# Fitting a minibinder to a Crp/Fnr family regulator

How can a small protein cover an oily surface that is interrupted by charges? That was the problem posed by this site on a Crp/Fnr family transcriptional regulator from Mailhella. Methionine, leucine, isoleucine and phenylalanine lay among arginine, lysine and glutamine, on helices bordered by strands and loops. A binder had to bury the nonpolar groups while leaving the polar ones with water or a suitable partner. None of these binders was made or assayed, and all structures and binding effects were computed.

Target sequence: MLESGEAPRDMRERLGVCFPELGEQETERLAAATRLSSYAKGEWICVEGGGAAVTCWLLSGHVELLKGSMAGRNTVLHVVRPGHFLDLYGVFGGGVAFLSARALSLCTVLSMENRVFRALLGENMGLAQRVMRALAVRQRMFINKIAVSQGKISVRRRVAGWLLHKARVEKSLVLEEVITREVLAGLLGLSRESLSRQLSRFAQEGIIRLERRAIVLTDEEALRRCLMEE

Starting binder, 89 residues: GDLDDYDEDSLEFAIEAAEEMLEHIDDPEVTRRIIARFAKRAKNGMEQVLIFVFRIYAEHRDDPEARDVFRELLEEFLADFRYLRRLRR

Predicted starting complex, target first:
């Protein structure tokens, strides 16, 4: 539902929450160059190789990031949670989207014009630092995907690492399942069956408990020991 | 494939660029020339992302805090690139 003539004020308040490092005038400039958009499950937010005139920030929902191969198949690189950027490359990669983004649920997204966002990166060190750290995180995730594809990380270690990462990010040992097991398996480089088998093994070992819509970590130390294997 | 951005040649590019930036991080004129030279060579997305990080730093190079943050991030990138090079062996 769109609000009447108070949309610019609402956007300023929203951006102030999302980017507290911005000053009042910087927030005003960004608000004037930002739109709020909604995407239904399965909709493409951006497509690799297409024009990239905006930088996107995820407010709600979950978004998968994909990159195509020469064989034409998309590889799932990452699942973006609220409070994170989708693709930062368009700002600086010549205005071309580096990867594709598809909504996994109903999503709301802030789309910020690249010209304004880039200018703010040059003016505000706090924003610049956040963007550089976001890029570093994304690179680490790509590197882990490569290591998985080369068989250097066992199934057991991959699943343990994801469980611990999710617990840390959500600050909870009760991990609600918001993406399907099929999507998660793809993210980890596993078949659906291999993922299910490994989760069952952890449950049998008393390391986790499988509930209808959640995974409960019952022995976090045992999961950490799995990361030290091989 | 997309993960081909991390082939041996691209990893050598990234390691070389990161090492040169770290070595001369306190010299704005030298870092500017390093950025320009590597930007001409960058071809794929991973290489362009690295150049983008260098360019963000260049916009804030007169800020000592920016230099410290950039150094830390670049050391993290370099460690990751070296790890991946070892995996590709």
């Amino acid at each position: 539902m769109l609000e009447s003539g108070e949309a610019p004020r609402d956007m300023r308040e929203r951006l102030g929450v999302c980017f507290p490092e911005l000053g009042e005038q910087e927030t005003e400039r960004l608000a004037a160059a930002t739109r709020l958009s909604s995407y239904a499950k399965g909709e493409w937010i951006c497509v690799e190789g297409g024009g990239a005139a905006v930088t996107c920030w995820l407010l709600s929902g979950h978004v998968e990031l994909l990159k195509g191969s020469m064989a034409g198949r998309n590889t799932v690189l990452h699942v973006v949670r609220p409070g994170h950027f989708l693709d930062l490359y368009g700002v600086f990669g010549g205005g071309v989207a580096f990867l594709s983004a598809r909504a996994l649920s109903l999503c709301t997204v802030l789309s910020m014009e690249n010209r304004v966002f880039r200018a703010l990166l040059g003016e505000n060190m706090g924003l610049a630092q956040r963007v550089m750290r976001a890029l570093a995180v994304r690179q680490r995730m790509f590197i882990n995907k490569i290591a998985v594809s080369q068989g250097k990380i066992s199934v057991r270690r991959r699943v343990a690492g994801w469980l611990l990462h999710k617990a840390r990010v959500e600050k909870s040992l009760v991990l609600e399942e918001v993406i399907t097991r099929e999507v998660l398996a793809g993210l980890l480089g596993l078949s659906r069956e291999s993922l299910s088998r490994q989760l069952s093994r952890f449950a049998q070992e008393g390391i986790i408990r499988l509930e209808r819509r959640a995974i409960v970590l019952t022995d976090e130390e045992a999961l950490r020991r799995c990361l030290m294997e091989e | 494939g997309d993960l081909d951005d991390y082939d041996e040649d691209s990893l050598e590019f990234a390691i070389e660029a990161a090492e040169e930036m770290l070595e001369h991080i306190d010299d704005p004129e030298v870092t500017r020339r390093i950025i320009a030279r590597f930007a001409k060579r960058a071809k794929n997305g991973m290489e362009q992302v690295l150049i983008f990080v260098f360019r963000i730093y260049a916009e804030h190079r007169d800020d000592p805090e920016a230099r410290d943050v950039f150094r830390e991030l670049l050391e993290e990138f370099l460690a990751d690139f070296r790890y991946l090079r070892r995996l590709r062996r």

The starting binder leaned on its third and fourth helices. From helix 3, V49, F52, V53 and I56 covered a nonpolar patch that included target F92, L121, M132 and L135. Helix 4 ran along the target from M125 to K152, with binder D80 forming a salt bridge to R140. In the binder's N-terminal loop, L3 and Y6 met target I146.

Each mutant carried one or more swaps and was compared with the reference, the best design up to that point.

## 1. D2N, I56V and L87M

This triple mutant ranked worse than the starting design. In helix 3, the shorter V56 kept target M132 but no longer reached A128. In helix 4, M87 found no stable partner where leucine had rested on target A147 and K152. Loop position 2 only grazed the target with either side chain. Thinner packing was a plausible cause, although no single swap could be blamed. All three were dropped.

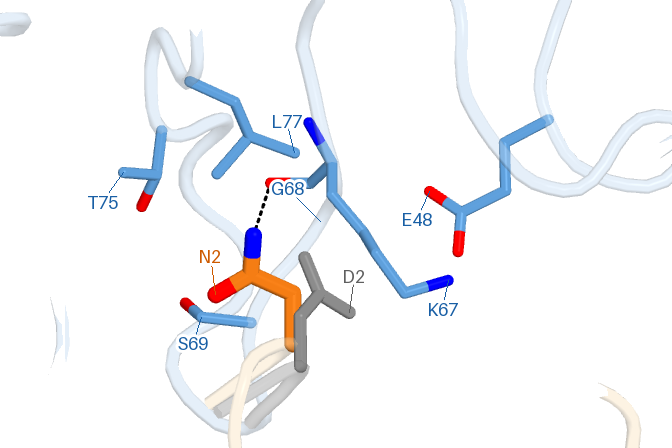
D2N near target K67, G68 and S69, with the old side chain in gray, the new one in orange and target residues in blue. Here and below, any dashes link polar atoms that lie close in one sampled model; some don't hold up in repeat predictions, and the text doesn't count them.

## 2. H60W

H60W brought a predicted loss. The histidine in helix 3 had hydrogen-bonded to the backbone of target L121 and lain against N124 and M125. Tryptophan kept all of this and spread onto G122, E123 and A128, while binder L87 lost target A147. The contacts did not explain the outcome well, but they showed that touching more of the target need not improve a design. Histidine stayed.

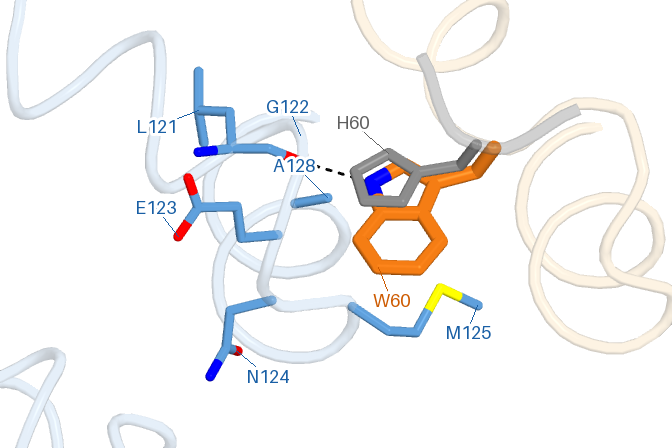
H60W beside target L121, G122, E123, N124, M125 and A128.

## 3. V69F

With V69F, the binder ranked better. Valine in helix 4 had touched target M125 and Q129, whereas phenylalanine lay on Q129 and M132. Methionine's flexible, polarizable side chain packs well against aromatic rings, so reaching M132 may have supplied the benefit. A salt bridge also appeared between binder E76 and target R133. This mutant became the reference.

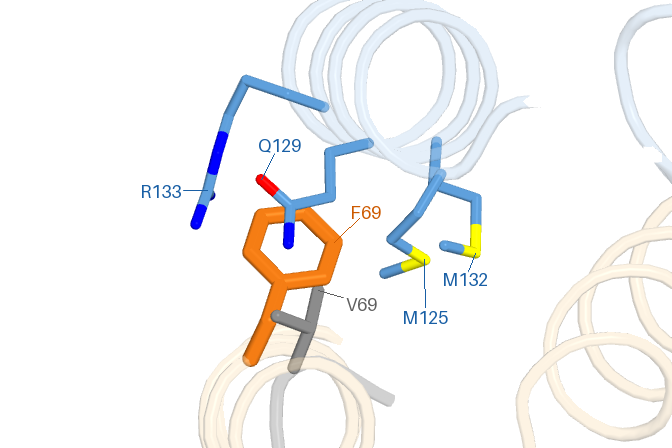
V69F among target M125, Q129, M132 and R133.

## 4. E76P

The proline mutant ranked worse. Binder E76 had formed salt bridges with target R133 and R140, but P76 only brushed R140. Proline also lacks the backbone NH needed for helical hydrogen bonding, so it may have strained helix 4 as well as removing the charge. The two costs could not be separated, and the reference kept its glutamate.

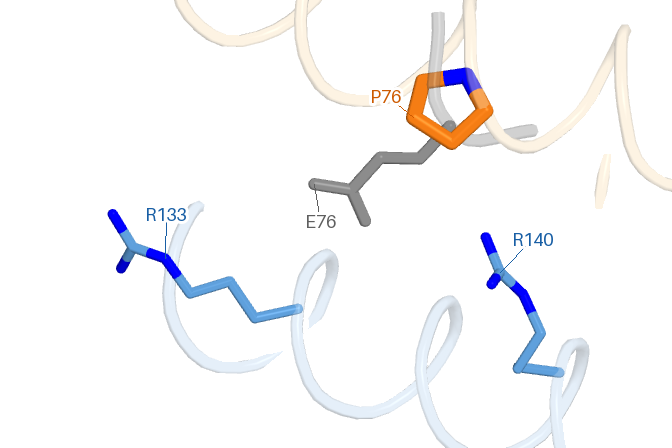
E76P opposite target R133 and R140.

## 5. L3F

A predicted gain followed from L3F. In the binder's N-terminal loop, leucine had contacted target K67, F142 and I146. Phenylalanine kept the latter two and traded K67 for L77 and K145. Its broad ring probably covered this largely nonpolar spot more fully, where a target strand met a helix. The gain came even though the salt bridge from binder E76 to target R133 disappeared. F3 joined F69 in the reference.

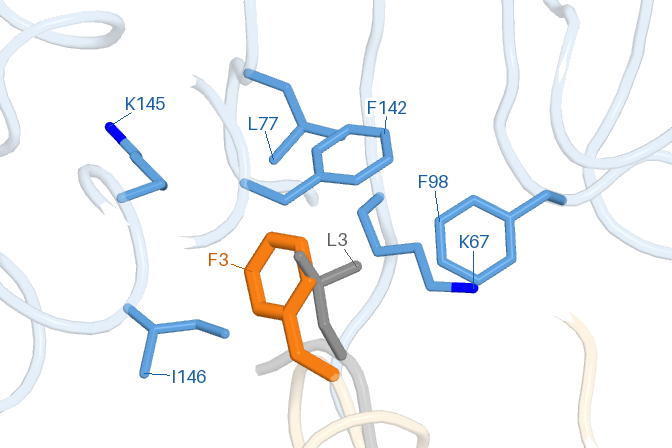
L3F with target K67, L77, F98, F142, K145 and I146.

## 6. I56F

Placing phenylalanine at position 56 gave a predicted loss. Isoleucine in helix 3 had sat on target L121 and M132. The ring kept M132 but exchanged L121 for M125 and A128. Nearby, binder F52 lost target L135 and binder E59 lost G122, suggesting that the extra bulk disturbed the seating of the helix. The swap was discarded.

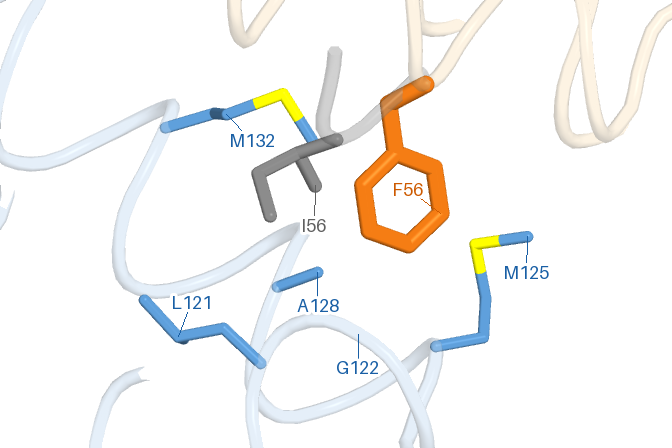
I56F near target L121, M125, A128 and M132.

## 7. R88F

R88F ranked below the reference. Near the end of helix 4, arginine had made only glancing contact with target Q150, while phenylalanine settled against I146, Q150 and K152. However, binder F3 lost target I146, Y6 lost I143 and F52 lost L121. The new packing may have come at the expense of established contacts. Arginine was retained.

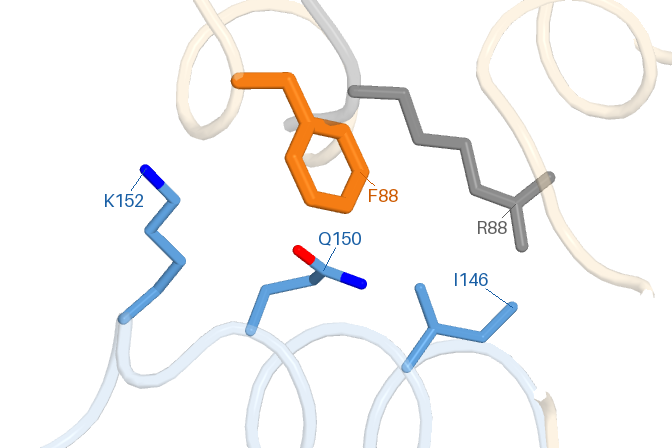
R88F next to target I146, Q150 and K152.

## 8. G1M

G1M left the ranking essentially unchanged. The binder's first residue had hardly touched target M70. As methionine, it packed against target Y89 and F142 and made a backbone hydrogen bond to K67, while binder F52 lost target L135. Pinning down a mobile chain end costs entropy, which may have offset the new contacts. The swap was not adopted.

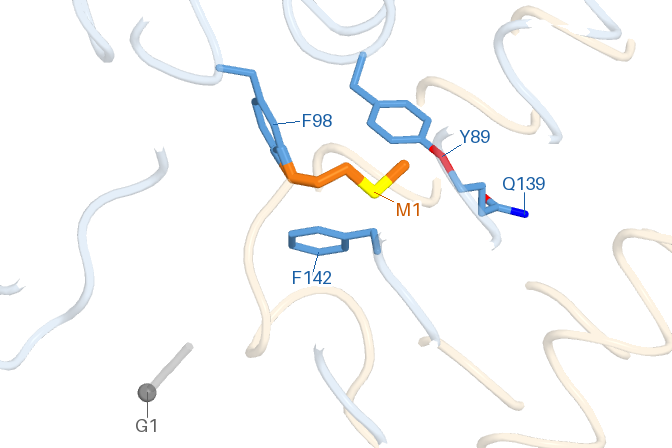
G1M near target Y89, F98 and F142, with the old binder laid onto the new pose.

## 9. V49Y, I56F and Y57F

Together, these helix 3 swaps produced a large predicted loss. V49 had rested on target Y89 and L135. Tyrosine added F92 and M132, including a hydrogen bond to the M132 backbone. F56 again left target L121 for M125 and A128, and position 57 had no lasting target contact before or after.

Meanwhile, binder H60 lost its hydrogen bond to target L121, and binder F52 and E59 each lost a partner. Two enlarged side chains may have crowded this face of the helix. I56F had already ranked worse alone, but this mutant could not apportion the larger loss. The reference stood.

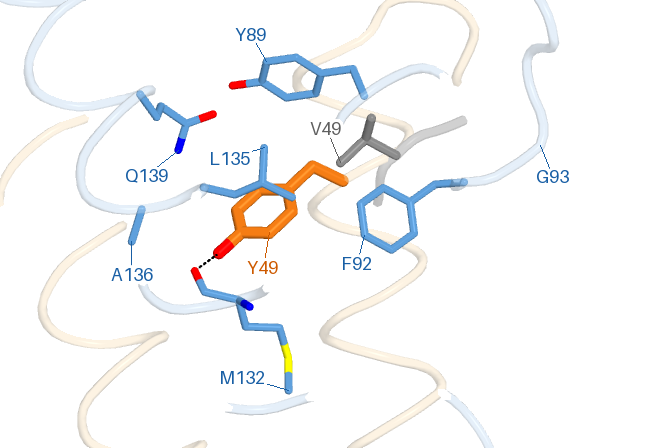
V49Y among target Y89, F92, M132 and L135.

## 10. F77M

The F77M mutant ranked about level with the reference. Both side chains at this helix 4 position lay on target A136. Elsewhere, contacts were reshuffled, with binder V53 picking up target L135 as binder F52 lost it. A sizeable nonpolar group seemed sufficient to cover the alanine, aromatic or not. With no gain, phenylalanine remained.

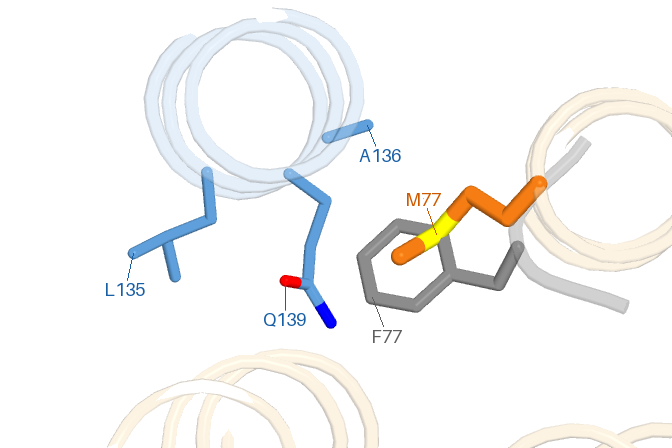
F77M facing target L135, A136 and Q139.

## 11. R88V

Valine at position 88 ranked worse. It only skimmed target I153, much as arginine had skimmed Q150, but the binder's pose shifted. Binder Y6 lost target F142 and I143, and binder F52 lost L121.

Both nonpolar replacements of R88 had therefore loosened contacts elsewhere. Arginine may have helped by favoring the helix and keeping its end solvated, though its own contacts offered no explanation. It stayed in place.

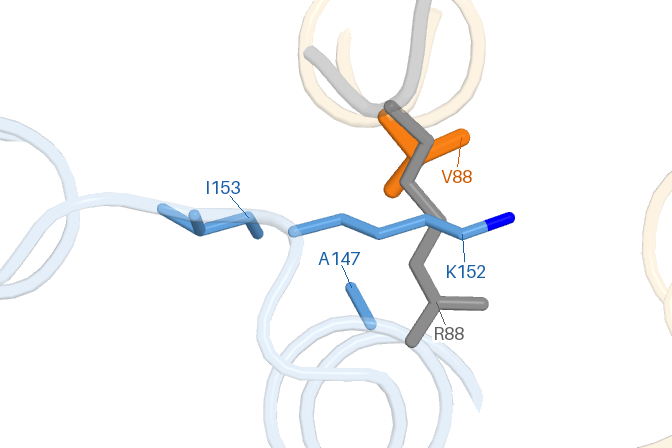
R88V near target A147, K152 and I153, with the old binder laid onto the new pose.

## 12. F3W, A66D and F69Y

This combination ranked better. In the loop, W3 kept target L77, F142 and I146, gave up K145, and reached K67 and F98. In helix 4, D66 touched target M125 just as alanine had. Y69 kept M125, Q129 and M132, released R133, and hydrogen-bonded to the backbone of Q129.

Wider coverage by the indole, the new hydrogen bond, or helix stabilization by an aspartate near the start of helix 4 could each have contributed. This mutant alone could not distinguish them, and all three swaps entered the reference.

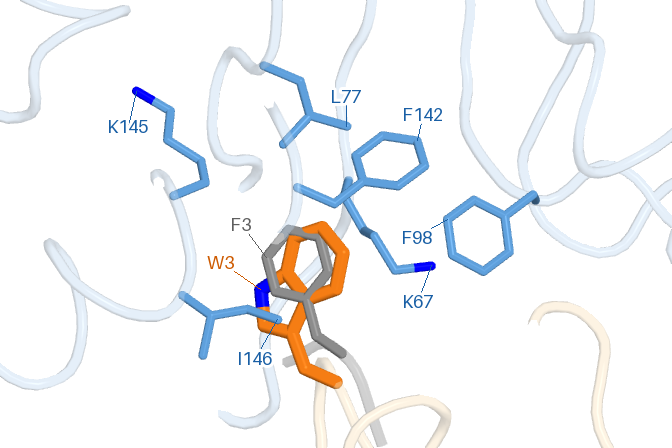
F3W with target K67, L77, F98, F142, K145 and I146.

## 13. V49Y

On its own, V49Y ranked far worse. Tyrosine touched the same target residues as valine, Y89, F92 and L135, so its bulk brought no new partner. Binder F52 lost target M132, and binder F77 lost Q139. The space under this part of helix 3 was probably too tight for the ring, which would also fit the result of mutant 9. Valine was kept.

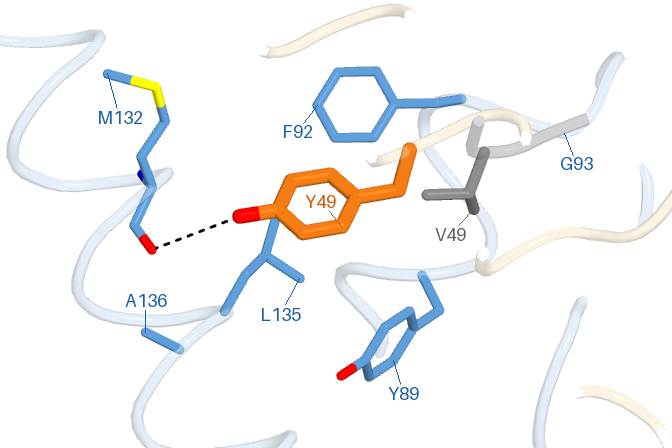
V49Y against target Y89, F92 and L135.

## 14. D7T, V49Y and Y69F

The predicted loss from these three swaps was large. Loop position 7 had no persistent target contact in either form. Y49 left target L135 and hydrogen-bonded to Q139, while F69 gave up the bond to target Q129 and touched R133. Binder W3 lost target F98 and F142, and binder Y6 also lost F142.

V49Y was the likeliest cause, since it had caused a large loss alone in the same reference. Its new hydrogen bond did not rescue the design, and none of the swaps was carried forward.

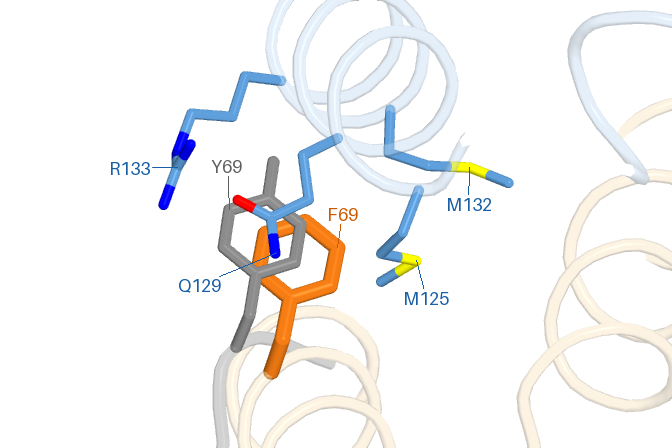
Y69F beside target M125, Q129, M132 and R133.

## 15. M46L

M46L brought neither a predicted gain nor a loss. Methionine and leucine at this helix 3 position both barely reached target Q139, and no other contacts changed. A conservative swap at the rim of the interface apparently had little to act on. The reference kept M46.

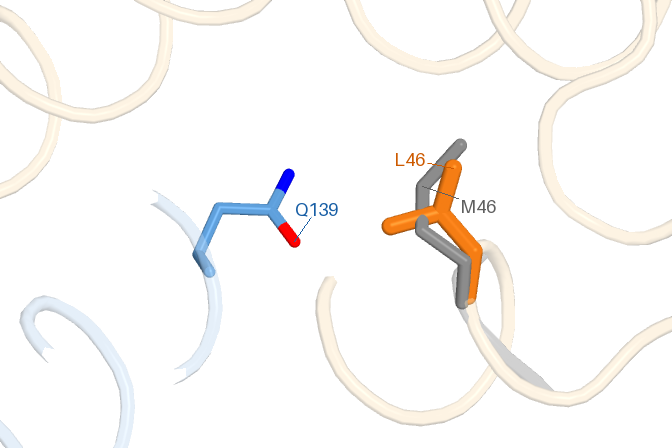
M46L near target Q139.

## 16. Y69F

Returning position 69 to phenylalanine made no appreciable difference to the ranking. The ring still covered target M125, Q129 and M132, and it touched R133 while losing the hydrogen bond to the Q129 backbone. The hydroxyl thus appeared dispensable. This suggested that the gain in mutant 12 came from F3W, A66D or both, which were never separated. Y69 remained in the reference.

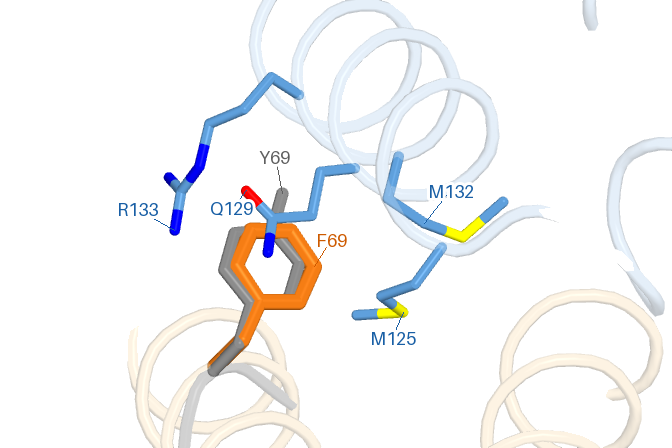
Y69F among target M125, Q129, M132 and R133.

## What this target wants from a binder

The best design was mutant 12, which ranked far better than the start and had a confidently predicted interface. Its net swaps were L3W, A66D and V69Y.

Final binder: GDWDDYDEDSLEFAIEAAEEMLEHIDDPEVTRRIIARFAKRAKNGMEQVLIFVFRIYAEHRDDPEDRDYFRELLEEFLADFRYLRRLRR

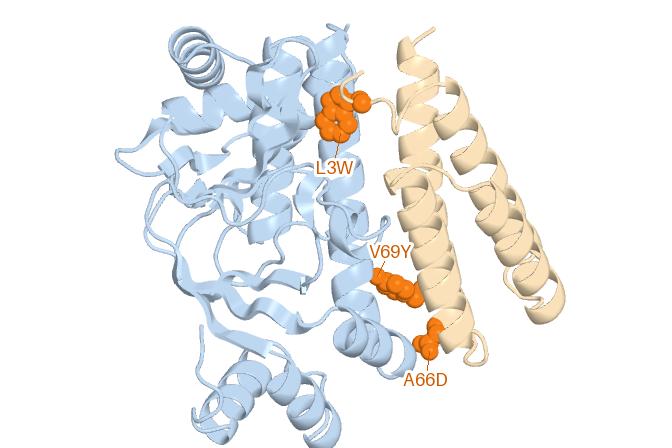
The whole final complex, with the target in pale blue, the binder in pale orange and side chains that differ from the start as orange spheres.

The predictions favored aromatic side chains at two binder positions. At position 3, a ring covered the patch around target L77, F142 and I146, with phenylalanine ranking above leucine and tryptophan appearing in the best design. At position 69, phenylalanine or tyrosine served about equally against target Q129 and M132.

Along helix 3, the predictions favored keeping the existing fit: a compact V49 against target Y89, F92 and L135, I56 against L121 and M132, and H60 bonded to the L121 backbone. On helix 4, they favored glutamate over proline at 76, facing the target's arginines, and accepted phenylalanine or methionine at 77. Binder Y6, F52, V53, L73 and L84 supplied further packing, and D80 paired with target R140, but these positions were never varied.

The swaps to avoid, by these predictions, were tyrosine at 49 above all, then larger rings at 56 and 60, proline at 76, and phenylalanine or valine at 88. Added bulk was favored only at selected positions, and a new contact was often no help when established ones were lost around it.